User: The target is a cation transporter from Salicibibacter, or possibly one domain of it: MKKIVFEIHPLTCVGCAKKIEDRFYEQSGILAINVYGQLGKILVRYDGSEINIEQLETILAELDYPIISKTTA

The starting antibody Fv is: VH: EVQLVESGGGVVQPGGSLRLSCAASGFTFSKFFMSWIRQAPGKGLEWVSGITRSGRSTYYRDSVKGRFTISRDNSRKTLYLQMNSLRAEDTAVYYCARLRRGSDSKPTGSYWGQGTTVTVSS VL: DIVMTQTPLSLPVTPGEPASISCRSNQDLSEDGFPPELEWYLQKPGQSPRLLIYKVSNRASGVPDRFSGSGAGTDFTLRISRVEAEDVGVYYCMQSNELPYTFGQGTKVDIK

Predicted structure:
């Protein structure tokens, strides 16, 4: 199991956090996602043998959430 | 609403095999990580195995790895546990569970079946 | 594997009085400053486990407010402010920070 934290701009719309969650869970290899919308932080717990960081970044890019920073553990 | 119903438990000799099933309803089964958790008589809870929504990745506690195989059929909304080379210490009630996933936006529940009993005895 | 250790393992209680259960992990669960995935379950006699608390301190739906959770790092506590007869059962902490998910040994709460 691997973890990554993405920083995005804080979420201001109702349901945006759920939209992000649902889109990530459509991918195999996503074990858990925590969207801290007011902080603009997203913690993803994932299986690195099924999905990689670039694919995770692509999900956010497709939803039009530019990544400010990322931190791996 | 959300229901998980286990079946396939029974009495087997050491070295035998059983296949557990869990029928799911009341939620979109194909969107969730699913788990098997067991509880030996008079003992605590032990997570045994889990499977990703697609079924492509499977996870096992070390003591069952190589003997148990978790699988799912998303079209039938069913979770399976194939148990081979059974041992006395595998005797337990086996629960099918959709455990809570992390999220602050909308808390999700933790849902468990009523369990099915597996007894491994000579 | 992350080992979860509960104390006490048996907790006789008097109705109306407070109770506390401790859960300790062998690893810091607050990785990268995020809240731990630390849950508390109650298994009443003859029933399947029920989620009480998630992410250390959040009550699950339908859980009475006499139940509260706290803690950080490696040390976590479930508190019952006023024990009722219906609170009898075995309480488990569980971590889902990493696989395999692991439970504490359980704390059996009984009326004195």
């Amino acid at each position: 199991m691997k973890k990554i934290v993405f920083e995005i701009h804080p979420l201001t719309c109702v349901g945006c956090a759920k939209k992000i969650e649902d889109r990530f869970y459509e991918q195999s290899g996503i074990l858990a996602i925590n969207v801290y919308g007011q902080l603009g932080k997203i913690l993803v717990r994932y299986d690195g043998s099924e999905i990689n960081i670039e694919q995770l970044e692509t999900i956010l890019a497709e939803l039009d959430y530019p990544i400010i920073s990322k931190t791996t553990a | 609403e959300v229901q998980l119903v286990e079946s396939g438990g029974g009495v087997v000799q050491p070295g035998g095999s059983l296949r557990l099933s869990c029928a799911a309803s009341g939620f979109t089964f194909s969107k969730f990580f699913m788990s098997w958790i067991r509880q030996a008589p008079g003992k605590g809870l032990e997570w045994v195995s889990g499977i990703t929504r697609s079924g492509r990745s499977t996870y096992y506690r070390d003591s069952v790895k190589g003997r148990f195989t978790i699988s799912r059929d998303n079209s039938r909304k069913t979770l399976y546990l194939q148990m081979n080379s059974l041992r006395a210490e595998d005797t337990a009630v086996y629960y099918c569970a959709r455990l809570r996933r992390g999220s602050d936006s909308k808390p999700t529940g933790s849902y468990w079946g009523q369990g099915t009993t597996v007894t491994v005895s000579s | 594997d992350i080992v979860m250790t509960q104390t006490p393992l048996s907790l006789p209680v008097t109705p109306g009085e407070p109770a506390s259960i401790s859960c300790r992990s062998n690893q810091d669960l607050s990785e990268d400053g995020f809240p731990p995935e630390l849950e508390w379950y109650l298994q009443k006699p003859g029933q399947s486990p029920r989620l009480l608390i998630y992410k250390v301190s959040n009550r699950a739906s339908g859980v009475p407010d006499r139940f509260s959770g706290s803690g950080a790092g490696t040390d976590f506590t479930l508190r019952i402010s006023r024990v009722e007869a219906e609170d009898v059962g075995v309480y488990y902490c569980m971590q889902s920070n990493e696989l395999p998910y692991t439970f504490g040994q359980g704390t059996k709460v009984d009326i004195k």

Where does it sit?

Reply: The heavy-chain loops meet target residues around Tyr25, Leu31 and Glu50, while the light-chain loops lie over strands carrying Lys3, Tyr36 and Arg45. Binder residues are prefixed H: or L:, target residues have no prefix, and numbering is sequential along each chain. Every structure and effect here comes from a computer model, with nothing measured.

User: What does H:T52N do in CDR-H2?

Reply: Predicted binding is essentially unchanged. H:Thr52 only grazes Ser28, Leu31 and Glu50, whereas asparagine rests against Tyr25 and hydrogen-bonds to its backbone. The new contacts bring no clear gain, so the start remains the running best.

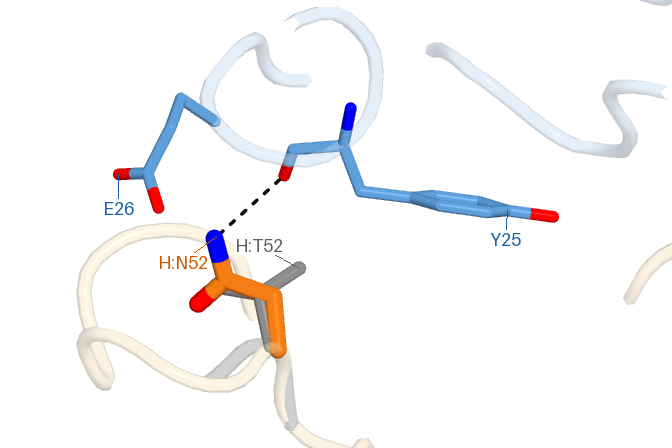
H:T52N near Tyr25 and Glu26, with the old binder overlaid on the new pose, the old side chain gray, the new orange and target residues blue. In every panel, a dashed line is a polar contact in that particular model; some don't hold up in repeat predictions, and the text doesn't count them.

User: And L:D32A/L:F34Q in CDR-L1?

Reply: Predicted binding is improved, making this the running best. L:Asp32 hardly reaches Ala73, while alanine packs on Val5. L:Phe34 lies against Val5, Tyr36, Lys41 and Leu43; glutamine keeps only Tyr36, which L:Pro35 stops touching. Elsewhere, L:Asn97 gains hydrogen bonds to Lys3 and Arg45, and H:Arg53 to the Glu26 backbone. The loops may settle better, though neither substitution can be credited alone.

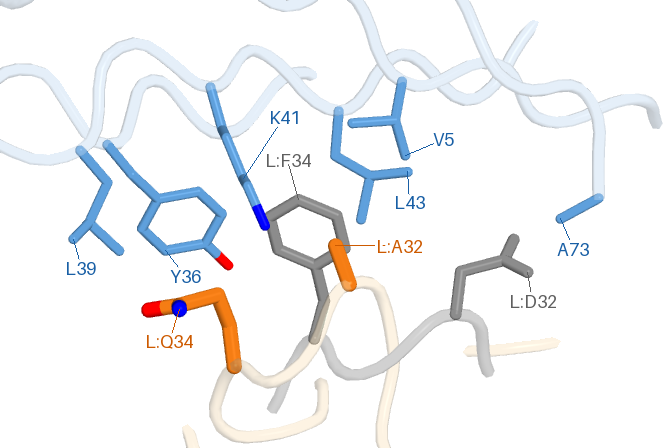
L:D32A/L:F34Q with Val5, Tyr36, Lys41 and Leu43.

User: What about H:S57V in CDR-H2?

Reply: It scores far below the running best. H:Ser57 hydrogen-bonds to Asp47, Ser49 and Glu50, and the valine design cannot be placed reliably. Valine has no hydroxyl, so it probably leaves this acidic loop short of a partner.

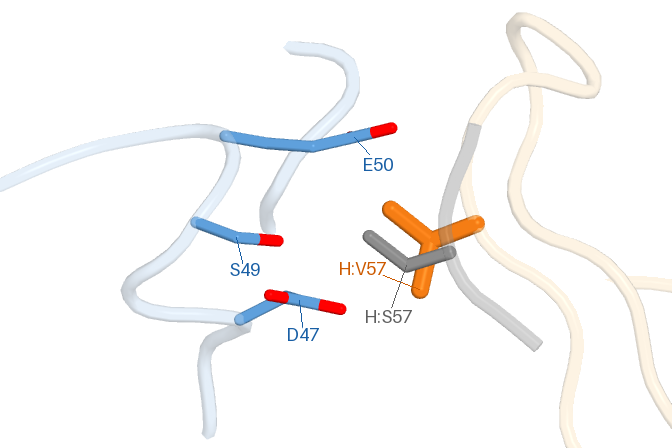
H:S57V with Asp47, Ser49 and Glu50.

User: How does H:T52R fare?

Reply: This is a much poorer predicted binder. In the running best, H:Thr52 packs on Glu50 and hydrogen-bonds to it; with arginine, the pose is uncertain. A positive charge might seem to suit glutamate, but the long side chain may not fit where threonine, and earlier asparagine, can.

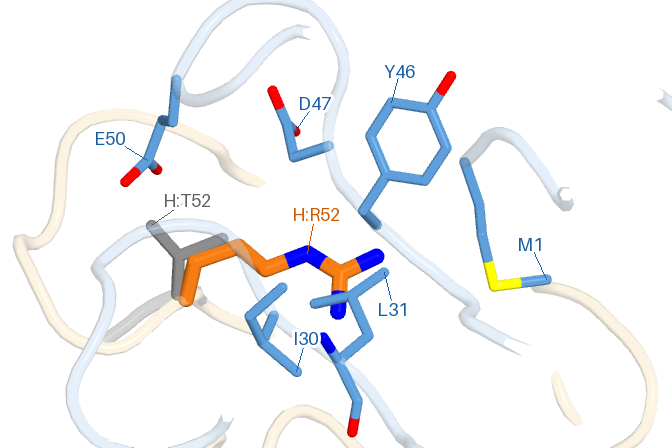
H:T52R near Leu31, Asp47 and Glu50, with the variant overlaid on the earlier pose.

User: What happens with H:S54T/L:L99G?

Reply: Predicted binding is sharply reduced. H:Ser54 in CDR-H2 hydrogen-bonds to Glu50, and L:Leu99 in CDR-L3 packs on Met1. No dependable arrangement emerges after the change. Threonine's added methyl could crowd the loop, and glycine gives up a hydrophobic side chain; either or both may be responsible.

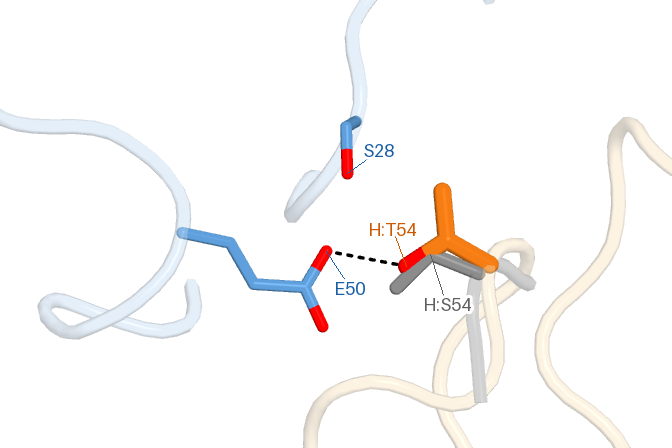
H:S54T with Ser28 and Glu50.

User: And H:R56K in CDR-H2?

Reply: It is expected to be a stronger binder and becomes the running best. H:Arg56 hydrogen-bonds to Ser28, packs on Glu50 and forms a salt bridge with it. Lysine keeps the positive charge but retains only the packing, so the contacts do not explain the gain.

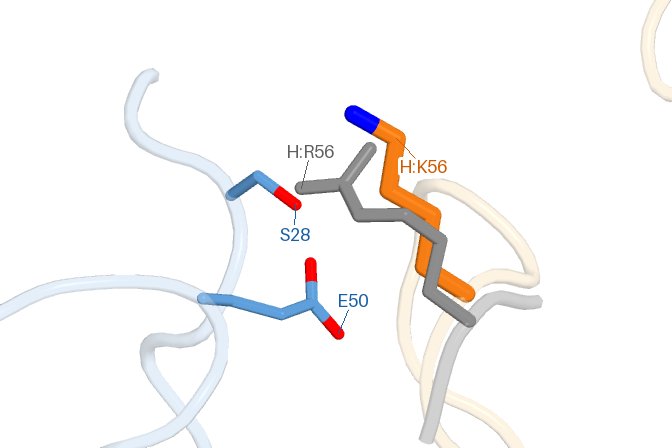
H:R56K with Ser28 and Glu50.

User: What does H:Y59N do in the same loop?

Reply: Predicted binding is greatly reduced. H:Tyr59 hydrogen-bonds to Asp47, while asparagine makes no lasting contact with the target. Although polar, it is probably too short to stand in for a hydroxyl held out on a rigid ring.

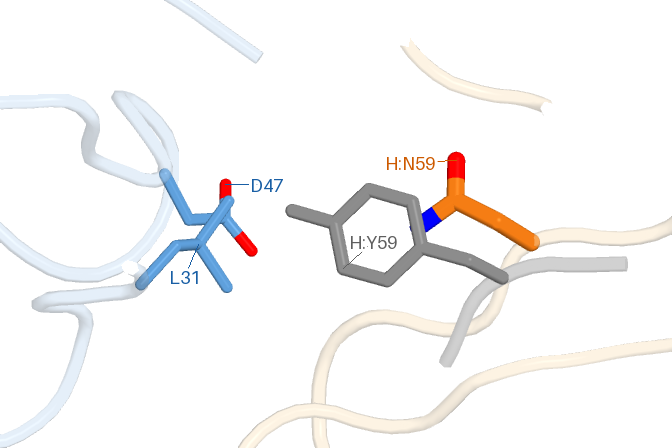
H:Y59N with Leu31 and Asp47.

User: How about L:N97T in CDR-L3?

Reply: It scores about level with the running best, which stays. Both residues hydrogen-bond to Lys3 through their own backbone, which may be why the side chain can change.

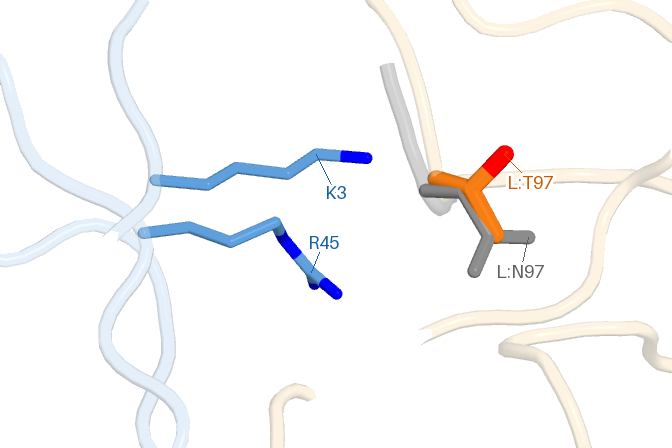
L:N97T with Lys3 and Arg45.

User: What comes of H:T52S/H:S103G?

Reply: The pair is expected to be a far weaker binder. H:Thr52 contacts Glu50, while H:Ser103 in CDR-H3 hydrogen-bonds to Glu21 and the Val35 backbone and pairs backbone to backbone with Ile33. The model is unsure where the variant sits. Serine lacks threonine's methyl, and glycine removes a hydroxyl and may loosen CDR-H3, but their effects cannot be separated.

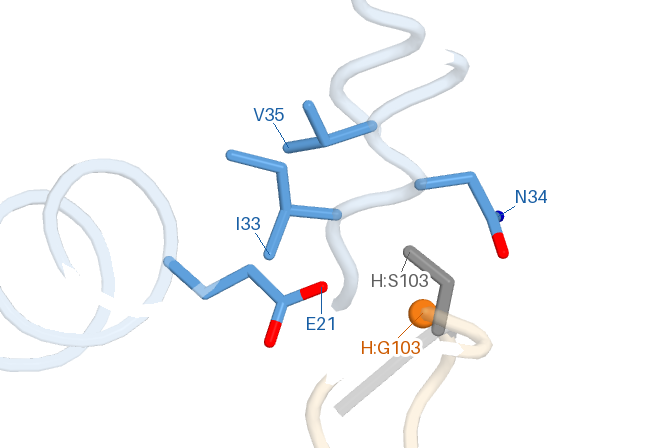
H:S103G with Glu21, Ile33, Asn34 and Val35.

User: And H:R53Q in CDR-H2?

Reply: This is a better predicted binder, and it takes over as the running best. H:Arg53 hydrogen-bonds to the backbone of Tyr25 and Glu26; glutamine reaches that of Gly29 and Ile30 instead. Both pack on Ser28, to which H:Ser54 now gains a backbone hydrogen bond. A shorter amide, able to donate and accept, seems to fit this target loop more closely.

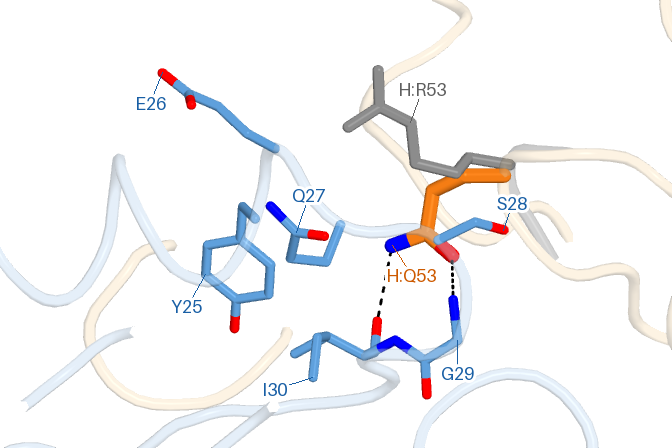
H:R53Q with the stretch from Tyr25 to Ile30.

User: What about L:Y101L in CDR-L3?

Reply: It scores far below the running best. Neither residue touches the target consistently, yet H:Arg101 loses its packing on Ala32 and L:Lys55 its hydrogen bond to Tyr36. The tyrosine may support the binding loops from within the antibody.

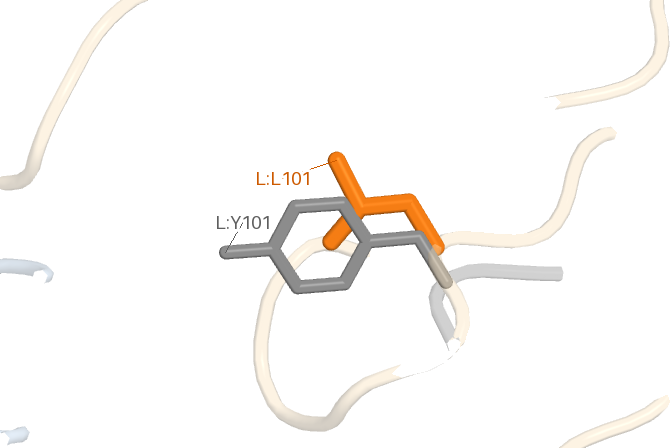
L:Y101L, with no target residue near enough to draw.

User: How does H:S54H do?

Reply: Predicted binding is reduced. H:Ser54 hydrogen-bonds to Ser28 and Glu50, whereas histidine merely packs on Ser28. H:Thr52 picks up Gly29 and L:Ser96 picks up Arg45, but H:Gln53 loses Ser28, H:Ser57 loses Ser49 and L:Asn97 loses a hydrogen bond to Arg45. The ring seems too bulky for this polar network.

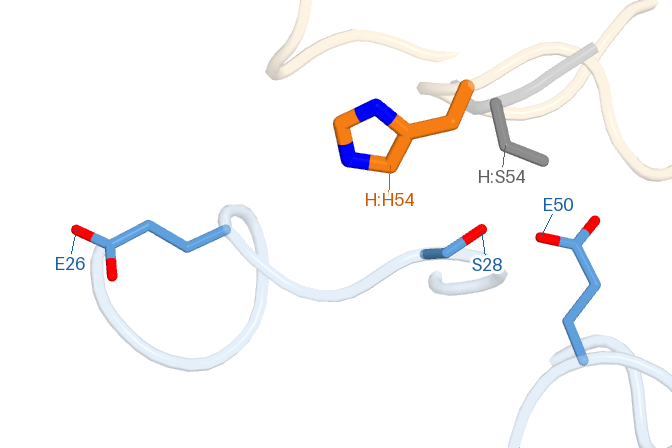
H:S54H with Glu26, Ser28 and Glu50.

User: And L:E31Y/L:Q34Y in CDR-L1?

Reply: The design is a poorer predicted binder. L:Glu31 forms salt bridges with Lys3 and Arg45 and packs on Lys3 and Leu43; its replacement lies against Tyr36 and Leu39 instead. L:Tyr34 keeps glutamine's Tyr36 contact and adds hydrogen bonds to the backbone of Gly37 and Gln38. CDR-H3 loses hydrogen bonds to Tyr25 and Val35, although H:Asp104 is no longer near the like-charged Glu21. The missing salt bridges are a plausible cause, but neither substitution is tested alone.

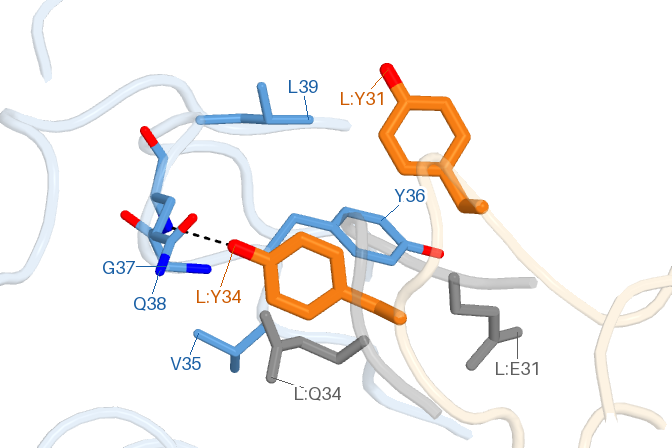
L:E31Y/L:Q34Y with Val35 through Leu39, the old binder overlaid on the new pose.

User: What does H:Y59D do?

Reply: It is expected to be a much weaker binder. The H:Tyr59 hydrogen bond to Asp47 disappears, and aspartate finds no stable partner. H:Asp104 again parts from Glu21, without making up for it. Aspartate could repel Asp47, but neutral asparagine also fares badly, so losing tyrosine's reach and bulk is the likelier explanation.

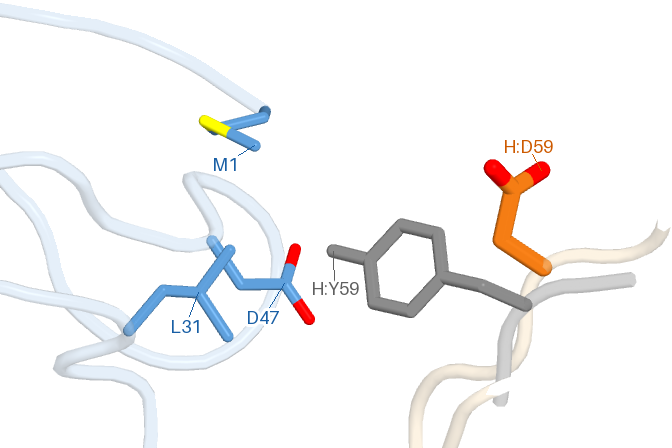
H:Y59D with Met1, Leu31 and Asp47.

User: And H:G102H in CDR-H3?

Reply: Predicted binding is strongly reduced. H:Gly102 just brushes Ala32, Ile33 and Asn34. Histidine packs on Ala32 and makes a backbone hydrogen bond to Tyr25, and L:Gln34 gains Leu39. However, H:Arg101 loses those same Ala32 and Tyr25 contacts, and H:Ser103 loses Val35. Glycine probably lets the loop lie close along the target strand, where a ring displaces its neighbors.

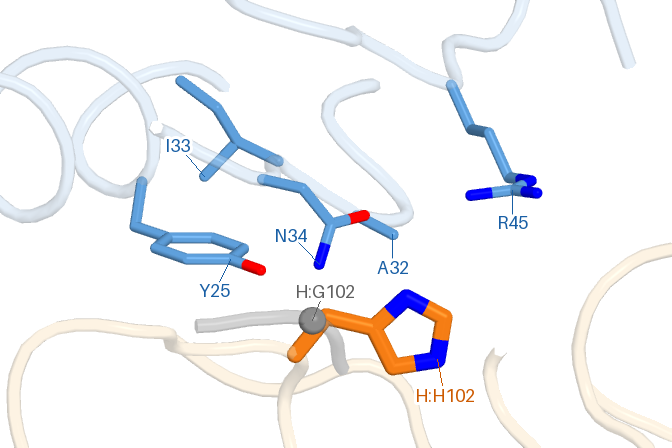
H:G102H with Tyr25, Ala32, Ile33 and Asn34.

User: Which design is best overall?

Reply: The one carrying H:R53Q/H:R56K/L:D32A/L:F34Q. It scores far above the start, and its interface is predicted with confidence.

Its sequence is: VH: EVQLVESGGGVVQPGGSLRLSCAASGFTFSKFFMSWIRQAPGKGLEWVSGITQSGKSTYYRDSVKGRFTISRDNSRKTLYLQMNSLRAEDTAVYYCARLRRGSDSKPTGSYWGQGTTVTVSS VL: DIVMTQTPLSLPVTPGEPASISCRSNQDLSEAGQPPELEWYLQKPGQSPRLLIYKVSNRASGVPDRFSGSGAGTDFTLRISRVEAEDVGVYYCMQSNELPYTFGQGTKVDIK

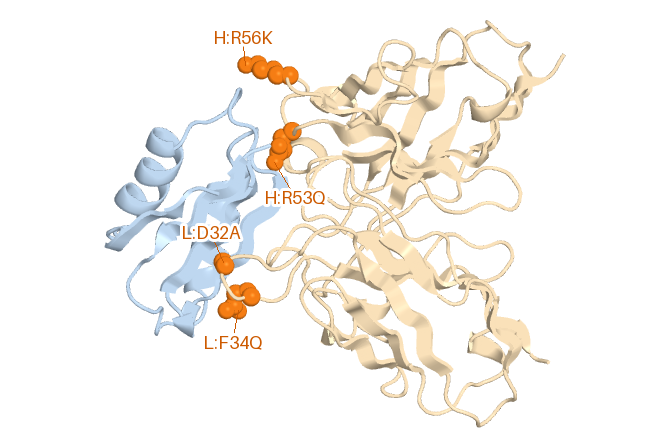
The whole final complex, with the target pale blue, the binder pale orange and side chains that differ from the start as orange spheres.

User: So what does this target want from a binder?

Reply: The predictions favor compact polar side chains in CDR-H2, facing Ser28 and the acidic Asp47 to Glu50 loop: H:Thr52, H:Ser54 and H:Ser57. They also favor H:Gln53 against the target backbone, lysine over arginine at H:56, and the long reach of H:Tyr59 to Asp47.

In CDR-H3, they favor H:Gly102 between H:Arg101, which lies on Tyr25, and H:Ser103, which follows the Ile33 strand. The light chain answers the basic Lys3 and Arg45 with acidic L:Glu31, L:Glu37 and L:Glu98, though their individual contributions are untested. L:Ala32 and L:Gln34 are favored as a pair, L:97 accepts asparagine or threonine, and L:Tyr101 is worth keeping despite having no steady target contact.

The predictions argue against bulky residues at H:52, H:54 and H:102, a nonpolar one at H:57, short ones at H:59, and new contacts that come at the expense of the neighbors' hydrogen bonds.